Minibinder design against an Actinomycetes histidine phosphatase family protein

The binder covers a broad surface of this histidine phosphatase family protein, made up of a strand edge and nonpolar helix faces bordered by charged residues. All structures and binding effects described here come from computation, and none has been measured.

Target sequence: MILRTGCGPRGRSTAPAVTHPEATHHVERVVGGWHDAQLTPAGLSAAALIARALRAQIPERAEVELFSSDLRRTRQTAEKIADLFGVNPFLDRRLREKSYGQAGGRPQQWLDQRFVPPPAVGERLDHDEGVQGAETKAVWAQRVYAAMDEIVRSPLRTS

Starting binder (86 residues): SMSPEMRKRYEQLLEDMLEILEKYAERLEERAEEEEDPEEKKRMKRDTKEGKKMTKNIQKELKEMGIAPGIMIVVIGKGILHFLFL

In silico complex, binder last:
């Protein structure tokens, strides 16, 4: 139960929101990327809340297809959604989180010692953050766009 | 818990993912403007508009719950529902 709430008369919670459901690499303080971490119990509860929010916004009559990366934490989130919608997810590795190359699964402090931040001035799209095998933003965007183009251009889906 | 360095890195990752989604949405809008079939053009514009609206509504609802999803793209109707999670 990680949900929580705005607590002032005008407020939402002042606590930082998590970027995604909690996974084991957060608790273990290791680099995520393509490291195949799984959701924690709290992460599973958050995934269920995400699924309910989607169910509430999408009419039950709507034809829905679900696409997910093949990373375990993403598949576990997709399963919560799939259960509520009565569908099966299509897996596509091009939808994965940005790769951190050889840093994946290593202690966070290992990456912190080697991290080269993107330049404040100049082109950021081709910056690999100083880690061998890490994706640049350009490479990451290209594969995501390719997957999304294929999904969008498949106009004749049967129910 | 998350160190300040981890938080800053995750916030940057989220911003980059949102930028990727915004640029893709622009790409869909351009494609719709270039579509010559009036009925298909109308459908493409409607799908993009509804997807943006639903994405905003879901992000608002999750933010009120203290949850910040990584990336979520939703397309409704005869469209496609996308989820990208970190």
């Amino acid at each position: 139960m990680i949900l929580r709430t705005g607590c002032g008369p005008r407020g939402r919670s002042t606590a930082p929101a998590v970027t995604h459901p909690e996974a084991t690499h957060h608790v273990e303080r290791v680099v995520g990327g393509w490291h195949d971490a799984q959701l924690t119990p709290a992460g599973l509860s958050a995934a269920a809340l995400i699924a309910r929010a989607l169910r509430a916004q999408i009419p039950e009559r709507a034809e829905v297809e679900l696409f997910s990366s093949d990373l375990r934490r993403t598949r576990q989130t997709a399963e919560k959604i799939a259960d509520l919608f009565g569908v099966n997810p299509f897996l596509d590795r091009r939808l994965r989180e940005k790769s951190y190359g050889q840093a994946g699964g290593r202690p966070q402090q290992w990456l912190d010692q080697r991290f080269v931040p993107p330049p404040a001035v100049g082109e950021r799209l081709d910056h690999d953050e100083g880690v061998q095998g890490a994706e640049t933003k350009a490479v990451w965007a290209q594969r995501v766009y390719a997957a999304m183009d294929e999904i969008v251009r498949s106009p004749l889906r049967t129910s | 818990s998350m160190s300040p360095e981890m938080r800053k890195r995750y916030e940057q990752l989220l911003e980059d993912m949102l930028e990727i989604l915004e640029k893709y949405a622009e790409r869909l809008e351009e494609r719709a403007e270039e579509e010559e079939d009036p009925e298909e053009k109308k459908r493409m514009k409607r799908d993009t508009k509804e997807g943006k609206k639903m994405t905003k509504n879901i992000q608002k609802e999750l933010k009120e719950m203290g949850i910040a999803p990584g990336i979520m793209i939703v397309v409704i109707g005869k469209g496609i529902l996308h989820f990208l999670f970190l």

Initially, the binder's first helix lies along target W140, Y145 and M148, its second helix meets target I50 and L54, and its second strand pairs with target E65 and F67. Each variant is built on and compared with the working design, the best so far.

1. L84P edits a second-strand leucine with no steady target contact. The ranking is essentially unchanged, so leucine stays. The pose shifts, but proline finds no partner either.

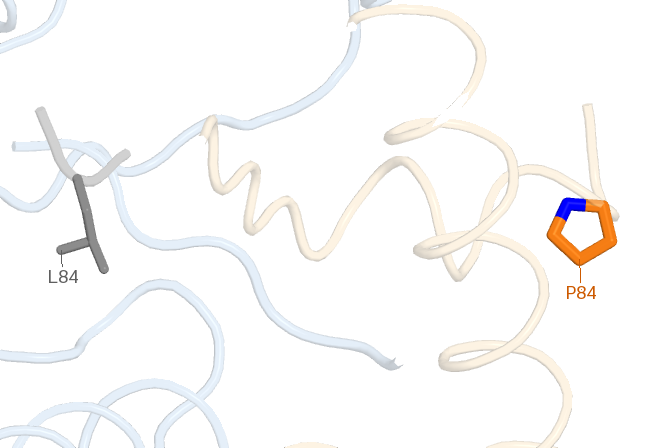
L84P, with the old binder overlaid on the new pose, the old side chain gray and the new orange; target residues, blue in close-ups, are too distant to appear here. Here and below, any dashes link polar atoms that lie close in one sampled model; only those that persist from model to model count as bonds in the text.

2. Y10V shrinks a first-helix tyrosine that grazes target T19. The edit is predicted to be tolerated, but is not adopted. Valine rests against target H26, and the ring appears dispensable.

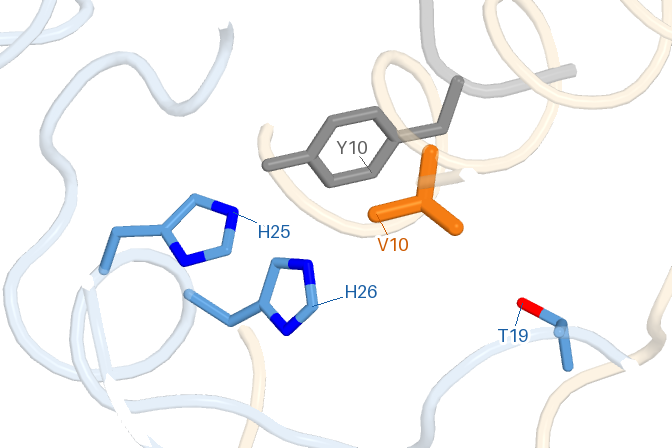
Y10V with target T19, H25 and H26.

3. Y24I/G70A replaces a tyrosine that lies against target Y145, M148 and D149, hydrogen bonding to the last two, and a loop glycine near target T19 and H20. The pair ranks worse and is dropped. Isoleucine keeps nonpolar contact, while alanine brushes target I50. Losing the tyrosine's hydrogen bonds is a likely cause, though neither edit is tested alone.

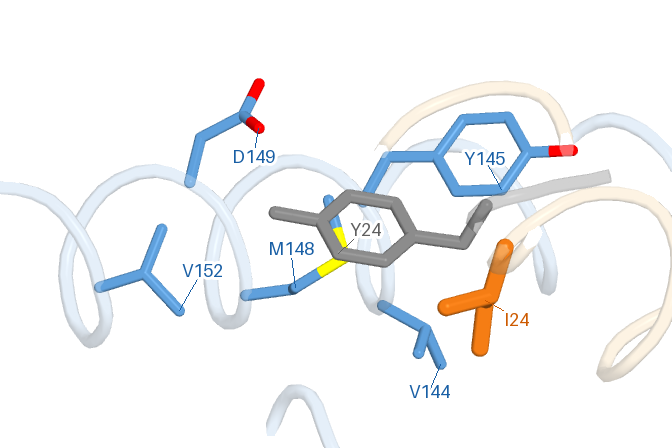
Y24I with target V144, Y145, M148 and D149.

4. M2K/R27Y changes a methionine without a steady partner and an arginine that touches target Y145 and forms a salt bridge with D149. The calculation strongly disfavors the pair, which is discarded. Lysine only skims target V18 to H20, and tyrosine hardly reaches D149. The lost charge pairing may contribute, as may the shifted pose, which separates binder E19 from target K137.

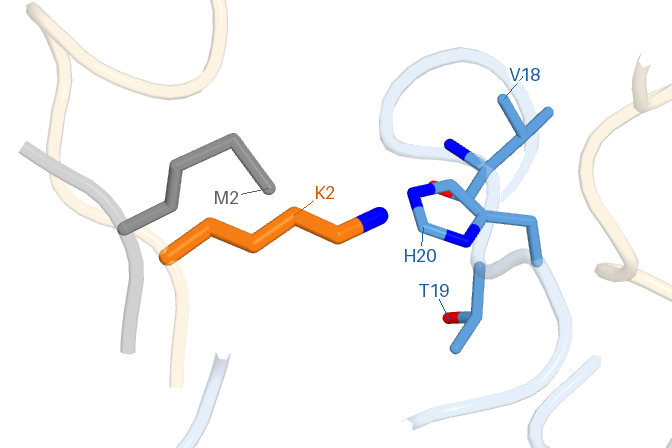
M2K with target V18, T19 and H20.

5. R31W/G79R replaces a first-helix arginine, paired with target D149 but close to the like-charged R153, and a second-strand glycine with no lasting contact. The variant comes out ahead in the prediction and becomes the working design. Tryptophan lies against target D149. The new arginine forms a salt bridge with target E65, leans on F67, I151 and L156, and hydrogen bonds to nearby backbone. Relieved repulsion, the added anchor or both could account for the gain.

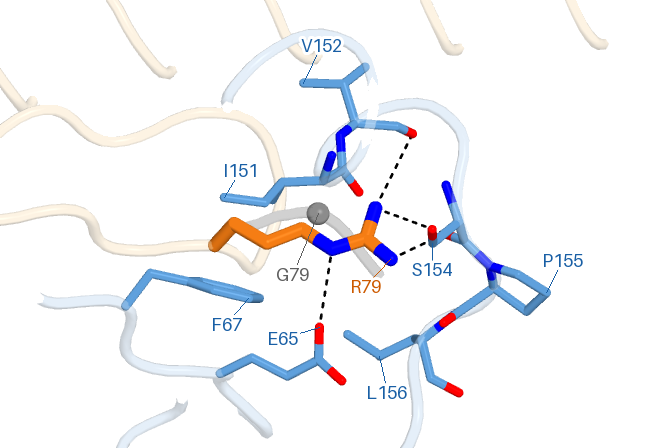
G79R with target E65, F67, I151 and L156, the old binder overlaid on the new pose.

6. L13I/K23S edits two first-helix residues in glancing contact with target K137 and Y145, respectively. Together the edits are predicted to strengthen binding, and both are carried forward. Isoleucine settles against target F115 and K137, while serine remains marginal. The branched side chain may fit more snugly, but its effect cannot be separated from that of removing the lysine.

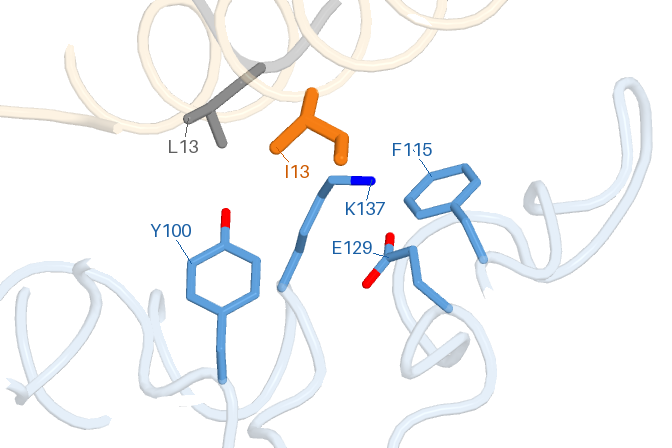
L13I with target Y100, F115, E129 and K137.

7. I67M/R79F alters a loop isoleucine that touches target I50 and bonds to the backbone of H20, along with the arginine paired with target E65. This variant ranks far worse and is set aside. The binder adopts a different pose, with methionine on target A46, L49 and I50 and phenylalanine on P59 and A62. Phenylalanine cannot replace arginine's polar bonds, which plausibly matters, although methionine may share responsibility.

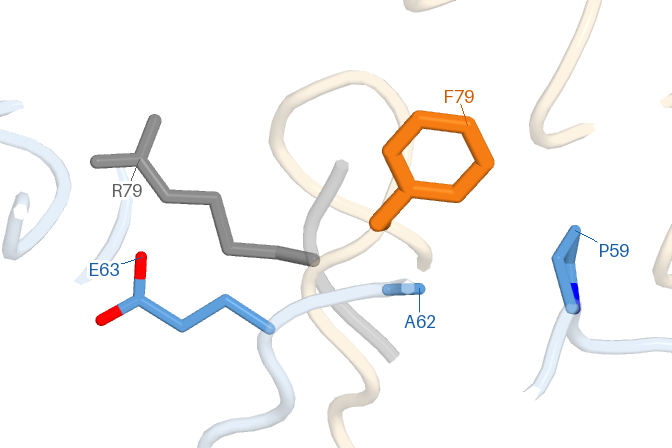
R79F with target P59, A62 and E63, the old binder overlaid on the new pose.

8. S23E/F85W changes the serine at the fringe of target Y145 and a tail phenylalanine that rests on target W140, its backbone bonded to H20. The pair is predicted to weaken binding and is not kept. Glutamate stays peripheral, while tryptophan spreads across target E97, K98, K137 and W140. The larger ring may crowd the binder's first helix, which loses contacts with target F115, but the added charge could also matter.

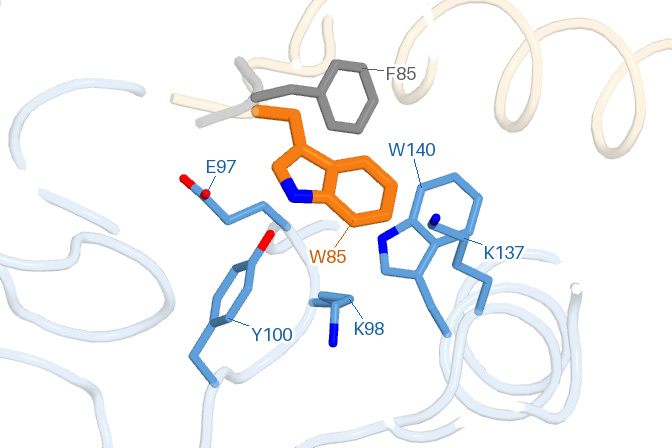
F85W with target E97, K98, K137 and W140.

9. H82I replaces a second-strand histidine that sits against target S68, T77 and A78 and hydrogen bonds to the backbone of F67 and T74. The edit is predicted to be advantageous and joins the working design. In a shifted pose, isoleucine nestles among target I58, V64 and L66, its backbone pairing with E65 and F67. A nonpolar, beta-branched residue probably suits both this patch and the strand geometry.

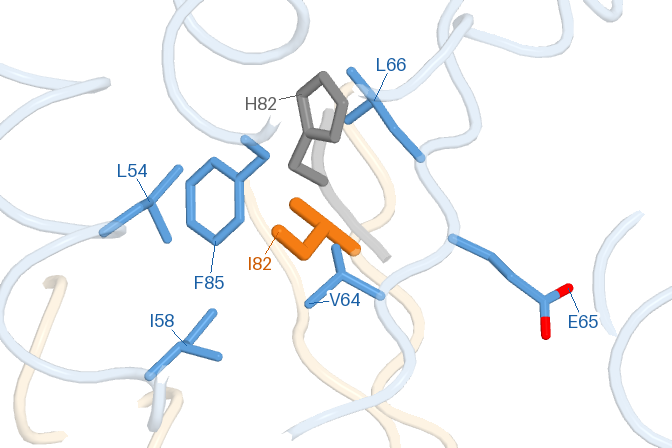
H82I with target I58, V64, E65 and L66, the old binder overlaid on the new pose.

10. I58V/K78F edits a second-helix isoleucine on target A53 and L54 and a loop lysine whose backbone bonds to target E63. The prediction is about level, and the working design stands. Valine keeps both partners and adds target Q57, while phenylalanine preserves the backbone bond, which may explain why little changes.

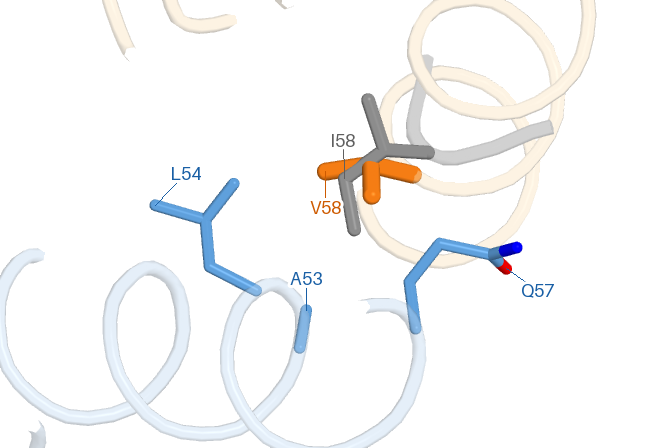
Binder edit I58V with target A53, L54 and Q57.

11. I20L/I82L swaps two isoleucines for their isomer, one on target K137, W140, A141 and Y145, the other on I58, V64 and L66. The calculation has no clear preference, so the isoleucines remain. Binder L20 trades target K137 for V144, and L82 keeps the same partners. Nonpolar bulk seems more important here than branching.

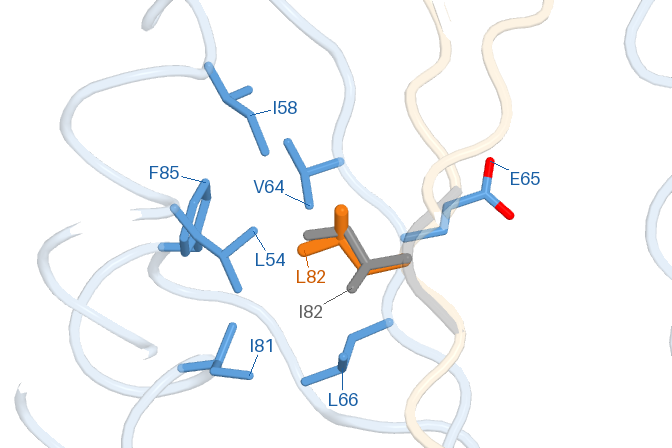
I82L with target I58, V64, E65 and L66.

12. I13L/L84Y reverts the isoleucine now touching target E97 and enlarges a leucine now on target S68, T74, T77 and A78. The variant ranks about the same and is not retained. Leucine meets target W140, and tyrosine keeps the backbone pairing with target F67 and S69. Any benefit of isoleucine at binder position 13 may depend on the pose, or the edits may offset each other.

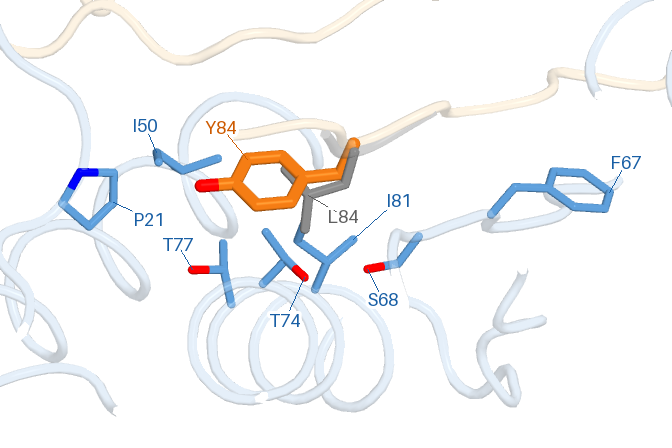
L84Y with target F67, S68, T74 and T77.

13. R9M removes a first-helix arginine that hydrogen bonds to target Y100 and lies against it and F115. Predicted binding hardly moves, and arginine stays. Methionine still touches Y100, suggesting that the hydrogen bond adds little.

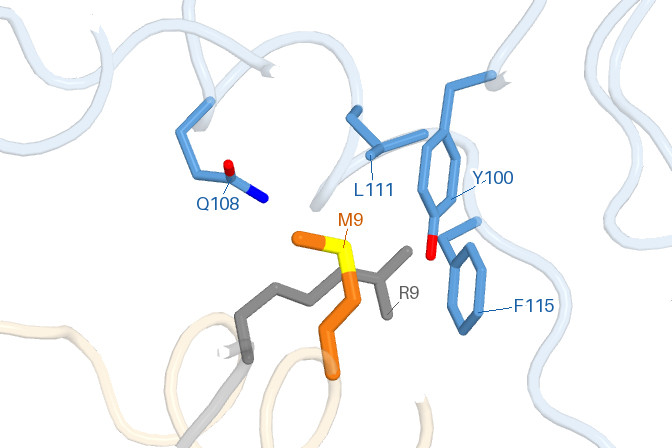
R9M with target Y100, Q108, L111 and F115.

14. K78R/L86A changes the lysine bonded through its backbone to target E63 and the terminal leucine on target E97. The pair is predicted to be tolerated without gain, and is left out. Arginine adds a salt bridge to E63, and alanine contacts target H20 and E97. The extra contacts do not explain the flat result.

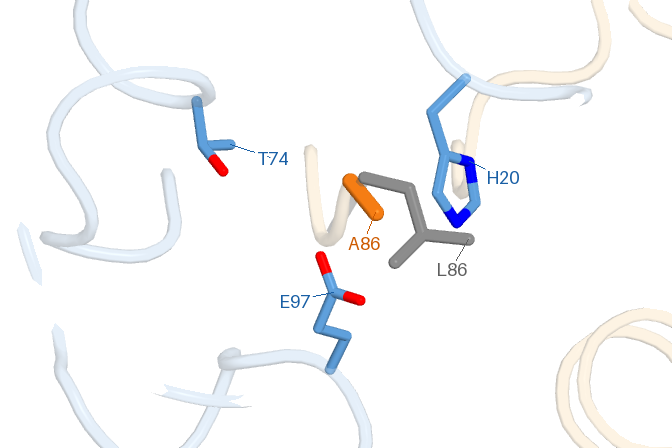
L86A with target H20, T74 and E97.

15. Q12K/L81I edits a first-helix glutamine that skims target R124 and a strand leucine on target E65, F67 and V152. The variant comes out about even, leaving the working design in place. Lysine has no steady partner, and isoleucine exchanges target V152 for I151, probably an equivalent fit.

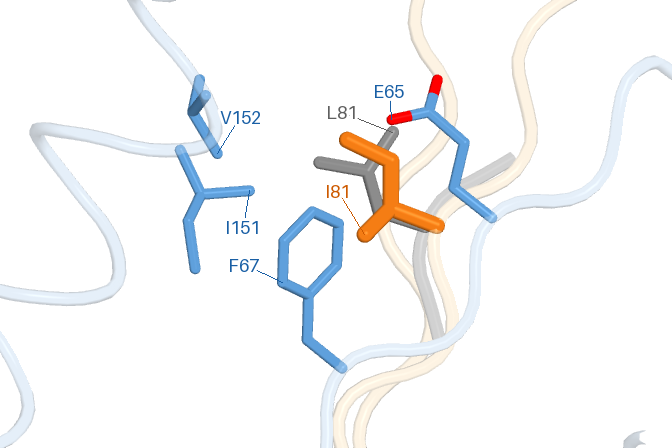
L81I with target E65, F67, I151 and V152.

The best design overall is variant 9, carrying L13I/K23S/R31W/G79R/H82I. It ranks far better than the start, and its interface is predicted with confidence.

Final binder: SMSPEMRKRYEQILEDMLEILESYAERLEEWAEEEEDPEEKKRMKRDTKEGKKMTKNIQKELKEMGIAPGIMIVVIGKRILIFLFL

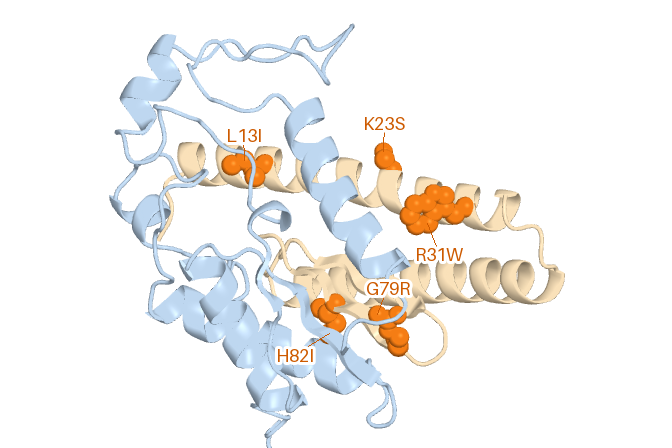
The final complex, with the target pale blue, the binder pale orange and side chains that differ from the start as orange spheres.

The predictions favor a binder whose second strand pairs with target E63 to S69 and offers nonpolar side chains on both faces. Binder position 82 gives the clearest evidence: isoleucine outranks histidine, and leucine appears to serve too. Arginine at binder position 79, facing target E65, is favored together with tryptophan at 31, as is isoleucine at 13 together with serine at 23.

Along the first helix, the modelled interface relies on an aliphatic residue at binder position 20, acidic D16 and E19 facing target K137, and Y24 and R27 bonding to target D149. Binder positions 9, 10, 12, 58 and 78 look more permissive. The calculations argue against removing the polar bonds at binder positions 24, 27 and 79, or combining a larger ring at 85 with an acid at 23, though each of these cautions rests on paired edits.